The target is 50S ribosomal protein L7/L12.

Target sequence: MSEKELLVNLVESIEAAKSSLKAAEKWAQKLSEKMGIPSSKVEQLAQEKSLENYNDADEPRVIEGVFDGQNMIDGTGSTYPVPANYASKSKLVEGDRLKLNIADNGAFIYKQIELIPRTLIVGNLVLEGSQYQVLADNKVYNVLYASVTFYRAQVGDQVTVIVPEGGKSKYAAIENVIPQSHSETEF

Starting nanobody binder, numbered sequentially: EVQLVESGGGLVQPGGSLRLSCAASGRTFSRYDMGWYRQAPGKGRELVAGIGPSGSPIGYADSVKGRFTISRDNAKNTLYLQMNSLRPEDTAVYYCAFHVFSPDGPTLEFIIYWGQGTLVTVSS

Computed backbone of the complex, before any changes:
């Protein structure tokens, strides 16, 4: 089948789908007339209910991707937001695999699928400009600001961090804080 | 379920300010991590700022640090985003969101529930 014939078949299928949608609209109008409800009110209610929280039902709603230290990236290169609090609480590491399910109401539901091999290292928390970093094993790793605040870490503390085996990452995940003797530490 | 309604969007000149509000229904507002997200035309949603249940911890995207301030008023069930020194690249639909860690067998799910969005346009 030629490319021209494929295109014609596709356009015909699209037009058939449009006709089916128009028929559904007509049936909705007939039903609203029988119920004594203005058709404009029914259309408004349907739009309020369906469009804001619903994607095309035929599209994939389950997306798998890899955590890059800040976001999830799927196989097409699309990025999806991973909240820093989730990354911190779940101790996500660059390379971890995530599954995103987009629910009918539009909610994003993340689950961890597979954790990459990882190792624990100890380093010191420092602040370089506005970027928190951990100095460990003659390397510098970024850490998320939210991780520092979640663990209540302070510059100068020793921290245990999680990195990919081989230590080839820009980000490290904070596992635990080993507080130094700070006089300003609060409960 | 909690319902989220954003307001405060509009047209503003570069260098101007806007304050976004998000009204939440539900008695459990104070239990949730909250966030502001934005979606520019043709792009995915991105995190702008997050805030914990008691008003901490707070985190900002690098692109808005020092210009935007997230806050919450748990007595009023309201989340705020003060946006100062606005730039054309801040033009987006801004979404209020709350975050839930939900048990699912031996693991925890992380769930983002979105509001309706409010449009912010920064243009001369």
């Amino acid at each position: 089948m030629s490319e021209k014939e494929l295109l014609v078949n596709l356009v015909e299928s699209i037009e058939a789908a449009k006709s089916s949608l128009k028929a559904a609209e007509k049936w909705a109008q007939k039903l609203s007339e029988k119920m004594g409800i203005p058709s404009s009110k029914v259309e408004q209610l349907a739009q309020e209910k369906s469009l804001e929280n619903y994607n095309d039902a035929d599209e994939p709603r389950v997306i798998e991707g890899v955590f890059d230290g800040q976001n999830m990236i799927d196989g097409t290169g699309s990025t999806y937001p991973v909240p820093a609090n989730y990354a911190s609480k779940s101790k996500l590491v660059e390379g971890d695999r995530l599954k995103l399910n987009i629910a009918d109401n539009g909610a994003f539901i993340y689950k961890q699928i597979e954790l990459i091999p990882r190792t624990l290292i100890v380093g010191n928390l420092v602040l370089e400009g506005s970027q928190y970093q951990v100095l460990a094993d003659n390397k510098v790793y970024n850490v998320l600001y939210a991780s520092v605040t979640f663990y209540r870490a302070q510059v100068g503390d020793q921290v245990t961090v999680i990195v990919p085996e081989g230590g080839k990452s820009k980000y490290a995940a904070i596992e635990n804080v080993i507080p130094q003797s700070h006089s300003e530490t609060e409960f | 379920e909690v319902q989220l309604v954003e307001s405060g969007g509009g047209l503003v000149q570069p260098g101007g300010s806007l304050r976004l509000s998000c009204a939440a229904s539900g008695r459990t507002f104070s239990r949730y991590d909250m966030g502001w997200y934005r979606q520019a035309p043709g792009k995915g949603r991105e995190l702008v700022a997050g805030i914990g249940p008691s008003g901490s911890p707070i985190g900002y995207a690098d692109s808005v640090k020092g210009r935007f301030t997230i806050s919450r008023d748990n007595a009023k069930n309201t989340l705020y985003l003060q946006m100062n020194s606005l730039r054309p690249e801040d033009t987006a639909v801004y979404y209020c969101a709350f975050h839930v860690f939900s048990p699912d067998g031996p693991t925890l799910e992380f769930i983002i529930y979105w509001g309706q969005g409010t449009l912010v346009t920064v243009s001369s």

All structures and outcomes here come from computed predictions, not from measurements.

## Variant 1: G59→L

In the computational model, does G59→L tighten or loosen the complex?

Prediction: It loosens it greatly.

G59, in the binder's CDR2, only grazes target Y145. With leucine there, the model cannot place the binder reliably, perhaps because this spot has no room for a bulky side chain. The starting design remains the parent, the best design so far.

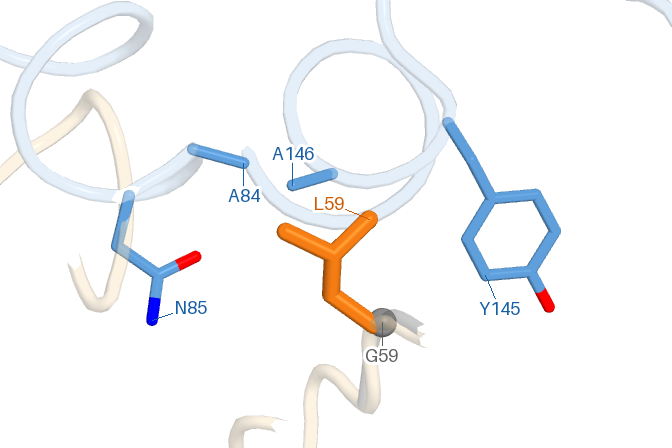
G59→L laid onto the parent's pose, with the old residue gray, the new one orange and target A84, N85, Y145 and A146 blue. Only one of the repeated predictions is pictured each time, with dashes for its possible hydrogen bonds; only those that persist from model to model count as bonds in the text.

## Variant 2: F110→R

Does F110→R strengthen binding to the target?

Prediction: No, modelled binding gets much weaker.

In CDR3, F110 rests against target P83 and Y86 and pairs its backbone with target Y110. The arginine variant has no dependable pose, probably because a charge suits this hydrophobic patch poorly.

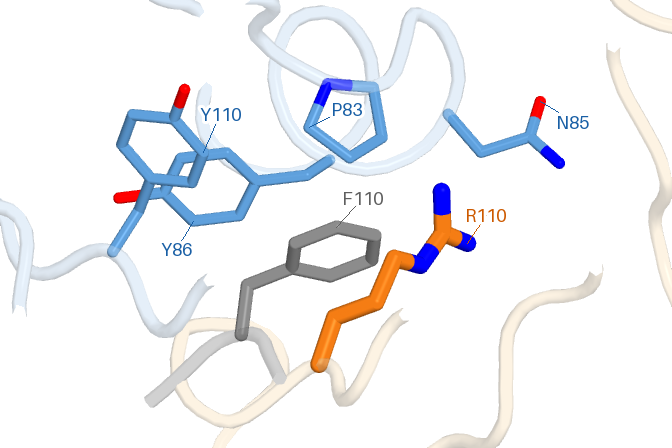
F110→R beside target P83, N85, Y86 and Y110.

## Variant 3: F101→L

Would you keep the F101→L variant or drop it?

Prediction: Drop it; predicted binding suffers badly.

The ring of CDR3 residue F101 lies against target Y86 and K89. With leucine, the binder's placement becomes uncertain. This parent may depend on that packing, or on the loop shape it supports.

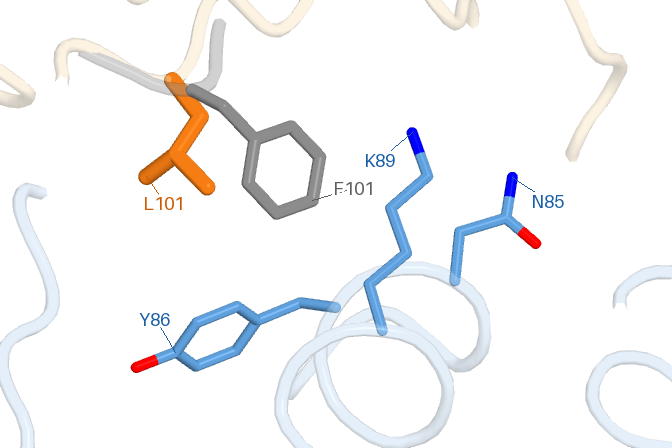
F101→L laid onto the parent's pose, near target N85, Y86 and K89.

## Variant 4: Y113→W

A colleague thinks the Y113→W variant binds more poorly than the parent. Do you agree?

Prediction: Yes, the model sides with your colleague.

CDR3 residue Y113 contacts target A107. The larger tryptophan keeps that contact and reaches target N105, while binder H99 gains a hydrogen bond to target N85. These gains do not explain the decline.

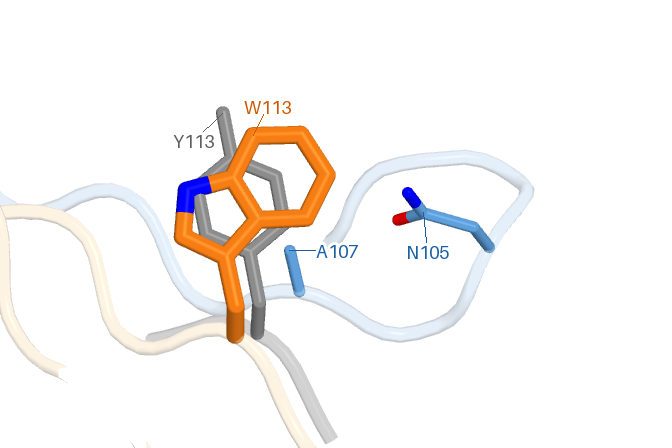
Y113→W beside target N105 and A107.

## Variant 5: D33→E + P57→S + I112→Y

Does D33→E + P57→S + I112→Y tighten or loosen the modelled complex?

Prediction: It loosens it sharply.

In the parent, D33 in CDR1 forms a salt bridge with target K89, P57 in CDR2 meets target T149, and I112 in CDR3 nestles against target P83 and F108. No convincing arrangement emerges for the variant. Tyrosine may crowd its site, but no single change can be blamed.

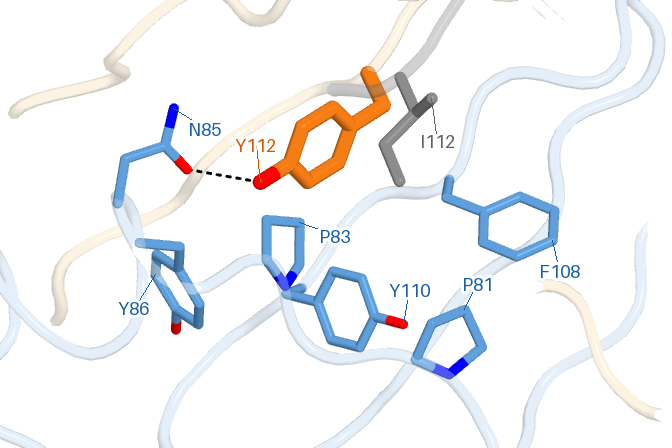
I112→Y among target P81, P83, Y86, F108 and Y110.

## Variant 6: S102→V

Does S102→V make binding stronger?

Prediction: Yes, it strengthens computed binding.

Neither residue at this CDR3 position holds a lasting contact with the target. Nearby, however, binder H99 gains a hydrogen bond to target N85, and binder F101 now leans on that same residue. Branched valine may help indirectly by restricting the loop's shape. This variant becomes the parent.

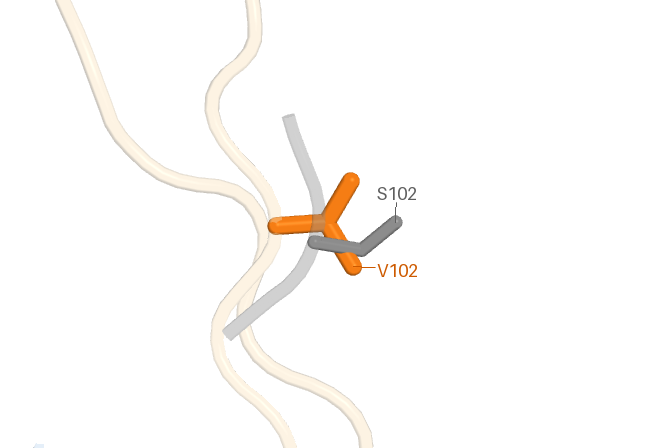
S102→V, with no target residue close enough to draw.

## Variant 7: I112→V

Should I112→V be kept or dropped?

Prediction: Drop it; binding is expected to suffer.

Valine preserves this CDR3 position's packing and backbone hydrogen bond with target F108 but no longer reaches target P83. The binder shifts, and its D33 stops packing against target N85. Isoleucine's extra carbon appears useful for spanning the hydrophobic patch.

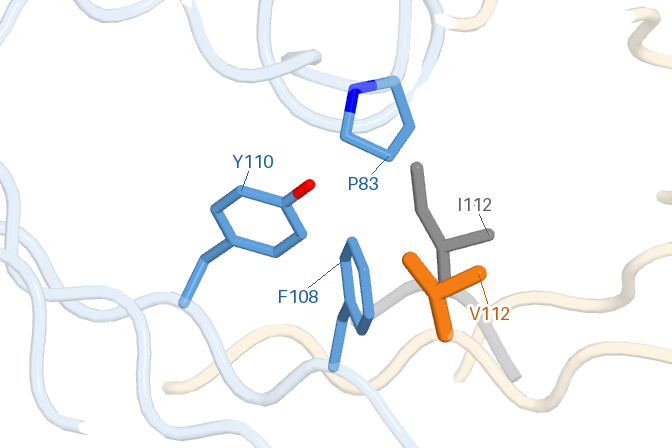
I112→V near target P83, F108 and Y110, with the parent laid onto the new pose.

## Variant 8: S56→R + P57→I

Is it true, as a colleague suspects, that S56→R + P57→I weakens binding?

Prediction: No, the variant binds more strongly in the model.

In CDR2, S56 has no steady partner, while P57 sits against target T149 and F150. Both replacements merely brush T149. Binder I58 gains packing against target N85, and binder D33 loses its salt bridge to target K89. Removing proline may let the loop settle better, though neither change is tested alone. Both carry forward.

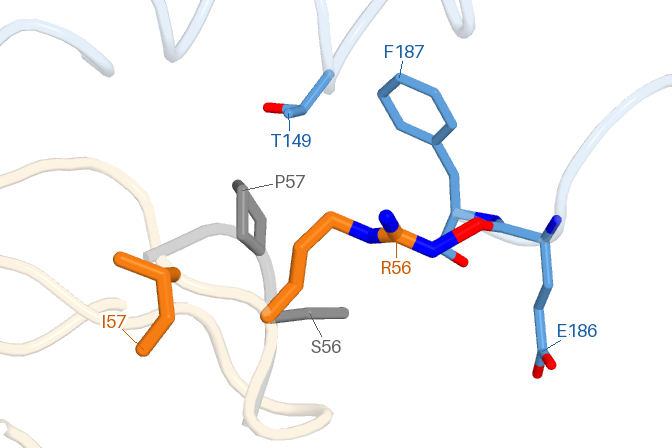
S56→R + P57→I near target T149, E186 and F187, with the parent laid onto the new pose.

## Variant 9: I112→L

In the model, does I112→L make the complex tighter or looser?

Prediction: Much looser.

Leucine retains the packing and backbone bond with target F108 but loses target P83. The salt bridge from binder D33 to target K89 returns without compensating. Since leucine and isoleucine are the same size, the position of the branch probably matters.

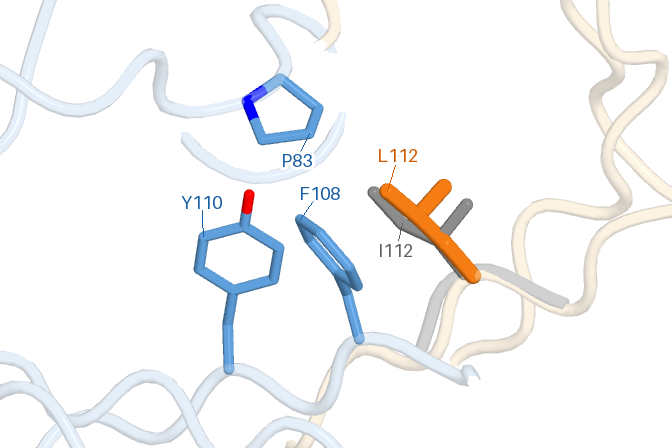
I112→L near target P83, F108 and Y110, with the parent laid onto the new pose.

## Variant 10: D33→E + I111→F

Does D33→E + I111→F strengthen binding?

Prediction: No, predicted binding gets far weaker.

Binder E33 keeps aspartate's hydrogen bond to target N85, packs against it and adds a salt bridge to target K89. In CDR3, F111 contacts target I109 as isoleucine does. However, the binder moves, parting its Y37 from target P81 and its H99 from target P83. Either larger side chain could be displacing it.

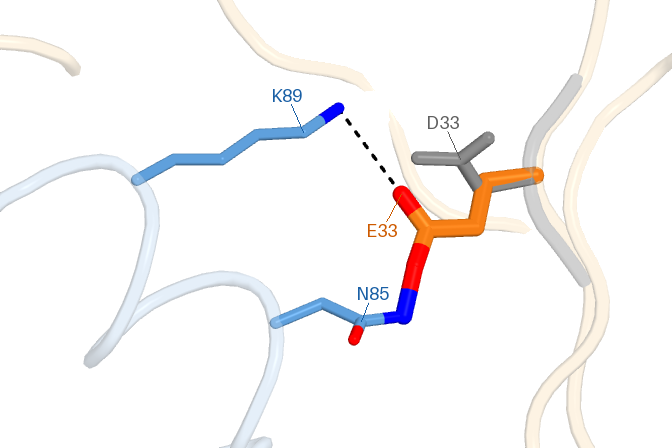
D33→E near target N85 and K89, with the parent laid onto the new pose.

## Variant 11: I112→A

Would you keep or drop I112→A?

Prediction: Drop it; modelled binding suffers.

Alanine holds the backbone bond to target F108 but gives up the packing against target P83 and F108. Binder Y37 and H99 also lose their contacts with the target prolines. New contacts from binder D33 to target K89, and binder R56 to target T149 and R152, apparently cannot replace that hydrophobic fit.

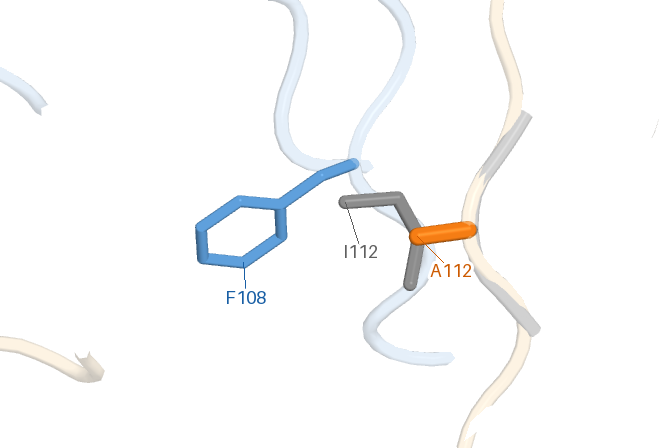
I112→A beside target F108, with the parent laid onto the new pose.

## Variant 12: F110→V

A colleague expects the F110→V variant to bind more poorly than the parent. What is your opinion?

Prediction: It is computed to bind more strongly.

Like phenylalanine, valine fits against target P83, Y86 and Y110 and keeps the backbone pairing. Binder T107 now meets target Q112, binder L108 gains a backbone hydrogen bond to target Y86, and binder D33 regains its salt bridge with target K89. A smaller hydrophobic residue may let CDR3 sit closer. This is the new parent.

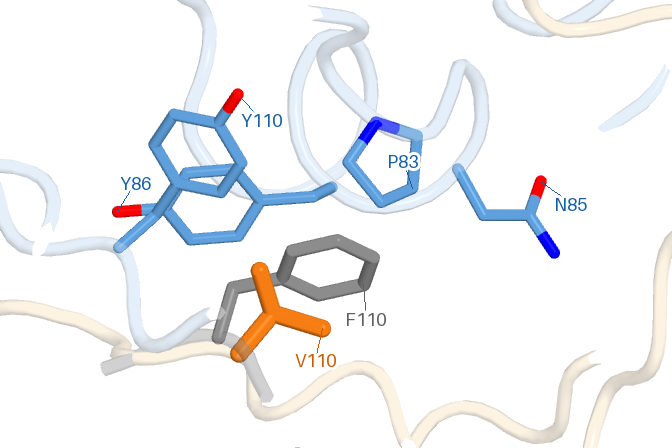
F110→V beside target P83, N85, Y86 and Y110.

## Variant 13: Y32→F + F101→V

Does Y32→F + F101→V tighten or loosen the complex?

Prediction: Neither; the modelled complex is about as tight.

Position 32 in CDR1 has no steady target partner either way. Binder V101 loses the ring's packing against target N85, Y86 and K89, while the binder repositions and its E109 meets target I109. The ring seems dispensable in this parent, perhaps because the rearrangement compensates. Neither change is kept.

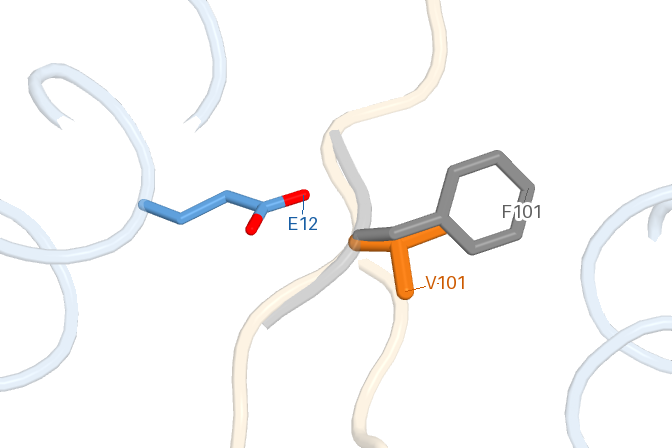
F101→V with target E12, and the parent laid onto the new pose.

## Variant 14: R27→S

Does R27→S strengthen binding to the target?

Prediction: No, predicted binding stays about the same.

Neither arginine nor serine at this CDR1 position engages the target consistently, which probably explains why removing the charge matters little. The parent stays.

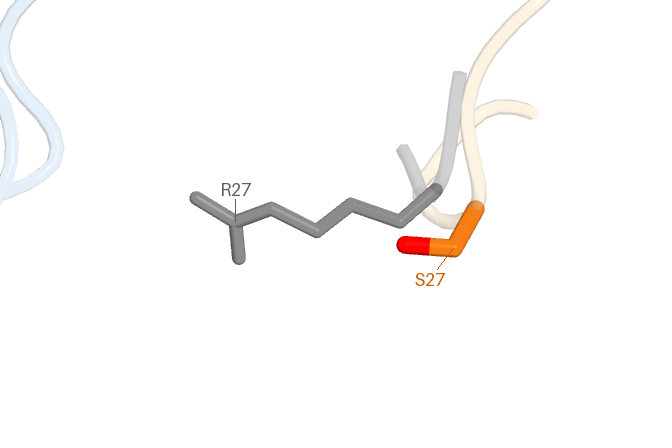
R27→S, with the parent laid onto the new pose and no target residue close enough to draw.

## Variant 15: F101→Q + D104→V + E109→D

Would you keep F101→Q + D104→V + E109→D or drop it?

Prediction: Keep it; computed binding improves.

All three lie in CDR3. Q101 retains packing against target K89 but not N85 or Y86. V104 loses aspartate's salt bridge to target K111, while D109 forms one where glutamate only packs. The binder shifts, losing the bridge from its D33 to target K89 and the contact of its I112 with target Y110. The relocated charge pair may be better placed, but the changes share the credit and carry forward together.

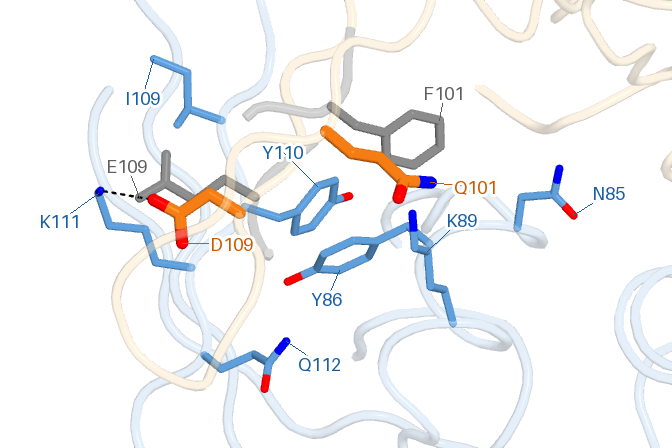
F101→Q + E109→D near target N85, Y86, K89, I109 and K111.

## Variant 16: I58→R + D109→E + Y113→W

Does I58→R + D109→E + Y113→W weaken binding, as a colleague believes?

Prediction: Yes, the model agrees.

In CDR2, R58 keeps isoleucine's packing against target N85 and backbone bond with target A146, and adds packing there. Binder E109 loses the salt bridge to target K111, and binder W113 only skims target N105 and A107. As the binder moves, its I57 gains contacts with target Y145 and T149, but its R56 loses a hydrogen bond to T149 and nears the positive target R152. Poorer charge pairing may contribute, as may tryptophan, which is unfavorable alone in variant 4. The parent stays.

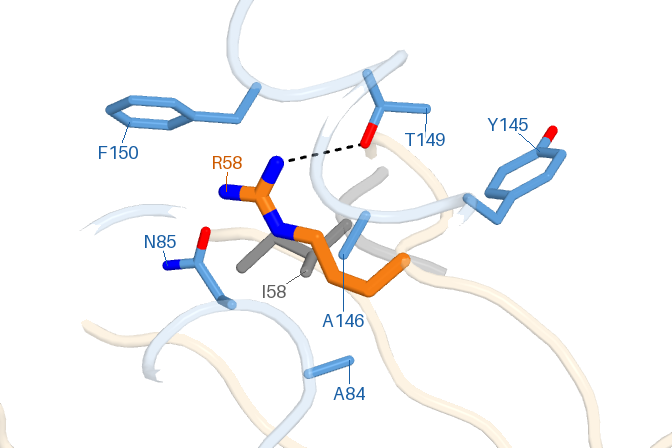
I58→R near target N85, Y145, A146 and T149.

## The final design

Variant 15 is the best overall and is predicted to bind far better than the starting design. It carries S56→R + P57→I + F101→Q + S102→V + D104→V + E109→D + F110→V.

Final sequence: EVQLVESGGGLVQPGGSLRLSCAASGRTFSRYDMGWYRQAPGKGRELVAGIGPSGRIIGYADSVKGRFTISRDNAKNTLYLQMNSLRPEDTAVYYCAFHVQVPVGPTLDVIIYWGQGTLVTVSS

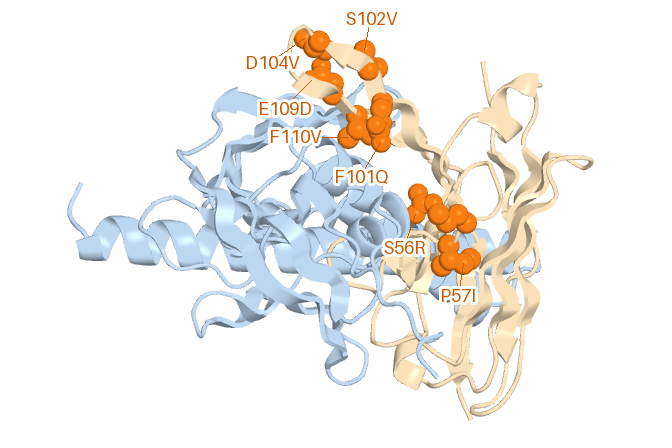
The final complex, with the target pale blue, the binder pale orange and the changed side chains as orange spheres.

## What this target wants

The predictions favor a CDR3 that pairs its backbone with the target strand at F108 and Y110 and covers target P83 and Y86 with compact hydrophobic side chains. On the binder, that means valine at 110 and isoleucine at 112, supported by L108, I111, Y113 and framework residues Y37 and W114.

Around this core, they favor valine at binder position 102, probably for loop shape. As parts of combined changes, they also favor binder D109 facing target K111, and R56 with I57 in a CDR2 whose I58 meets target N85 and A146.

They disfavor arginine at binder position 110, leucine at 59, tryptophan at 113, and smaller or differently branched residues at 112. Tolerance at 101 seems to depend on the surrounding design. Extra contacts alone are a poor guide: the salt bridge from binder D33 to target K89 appears in several losing variants and is absent from the best.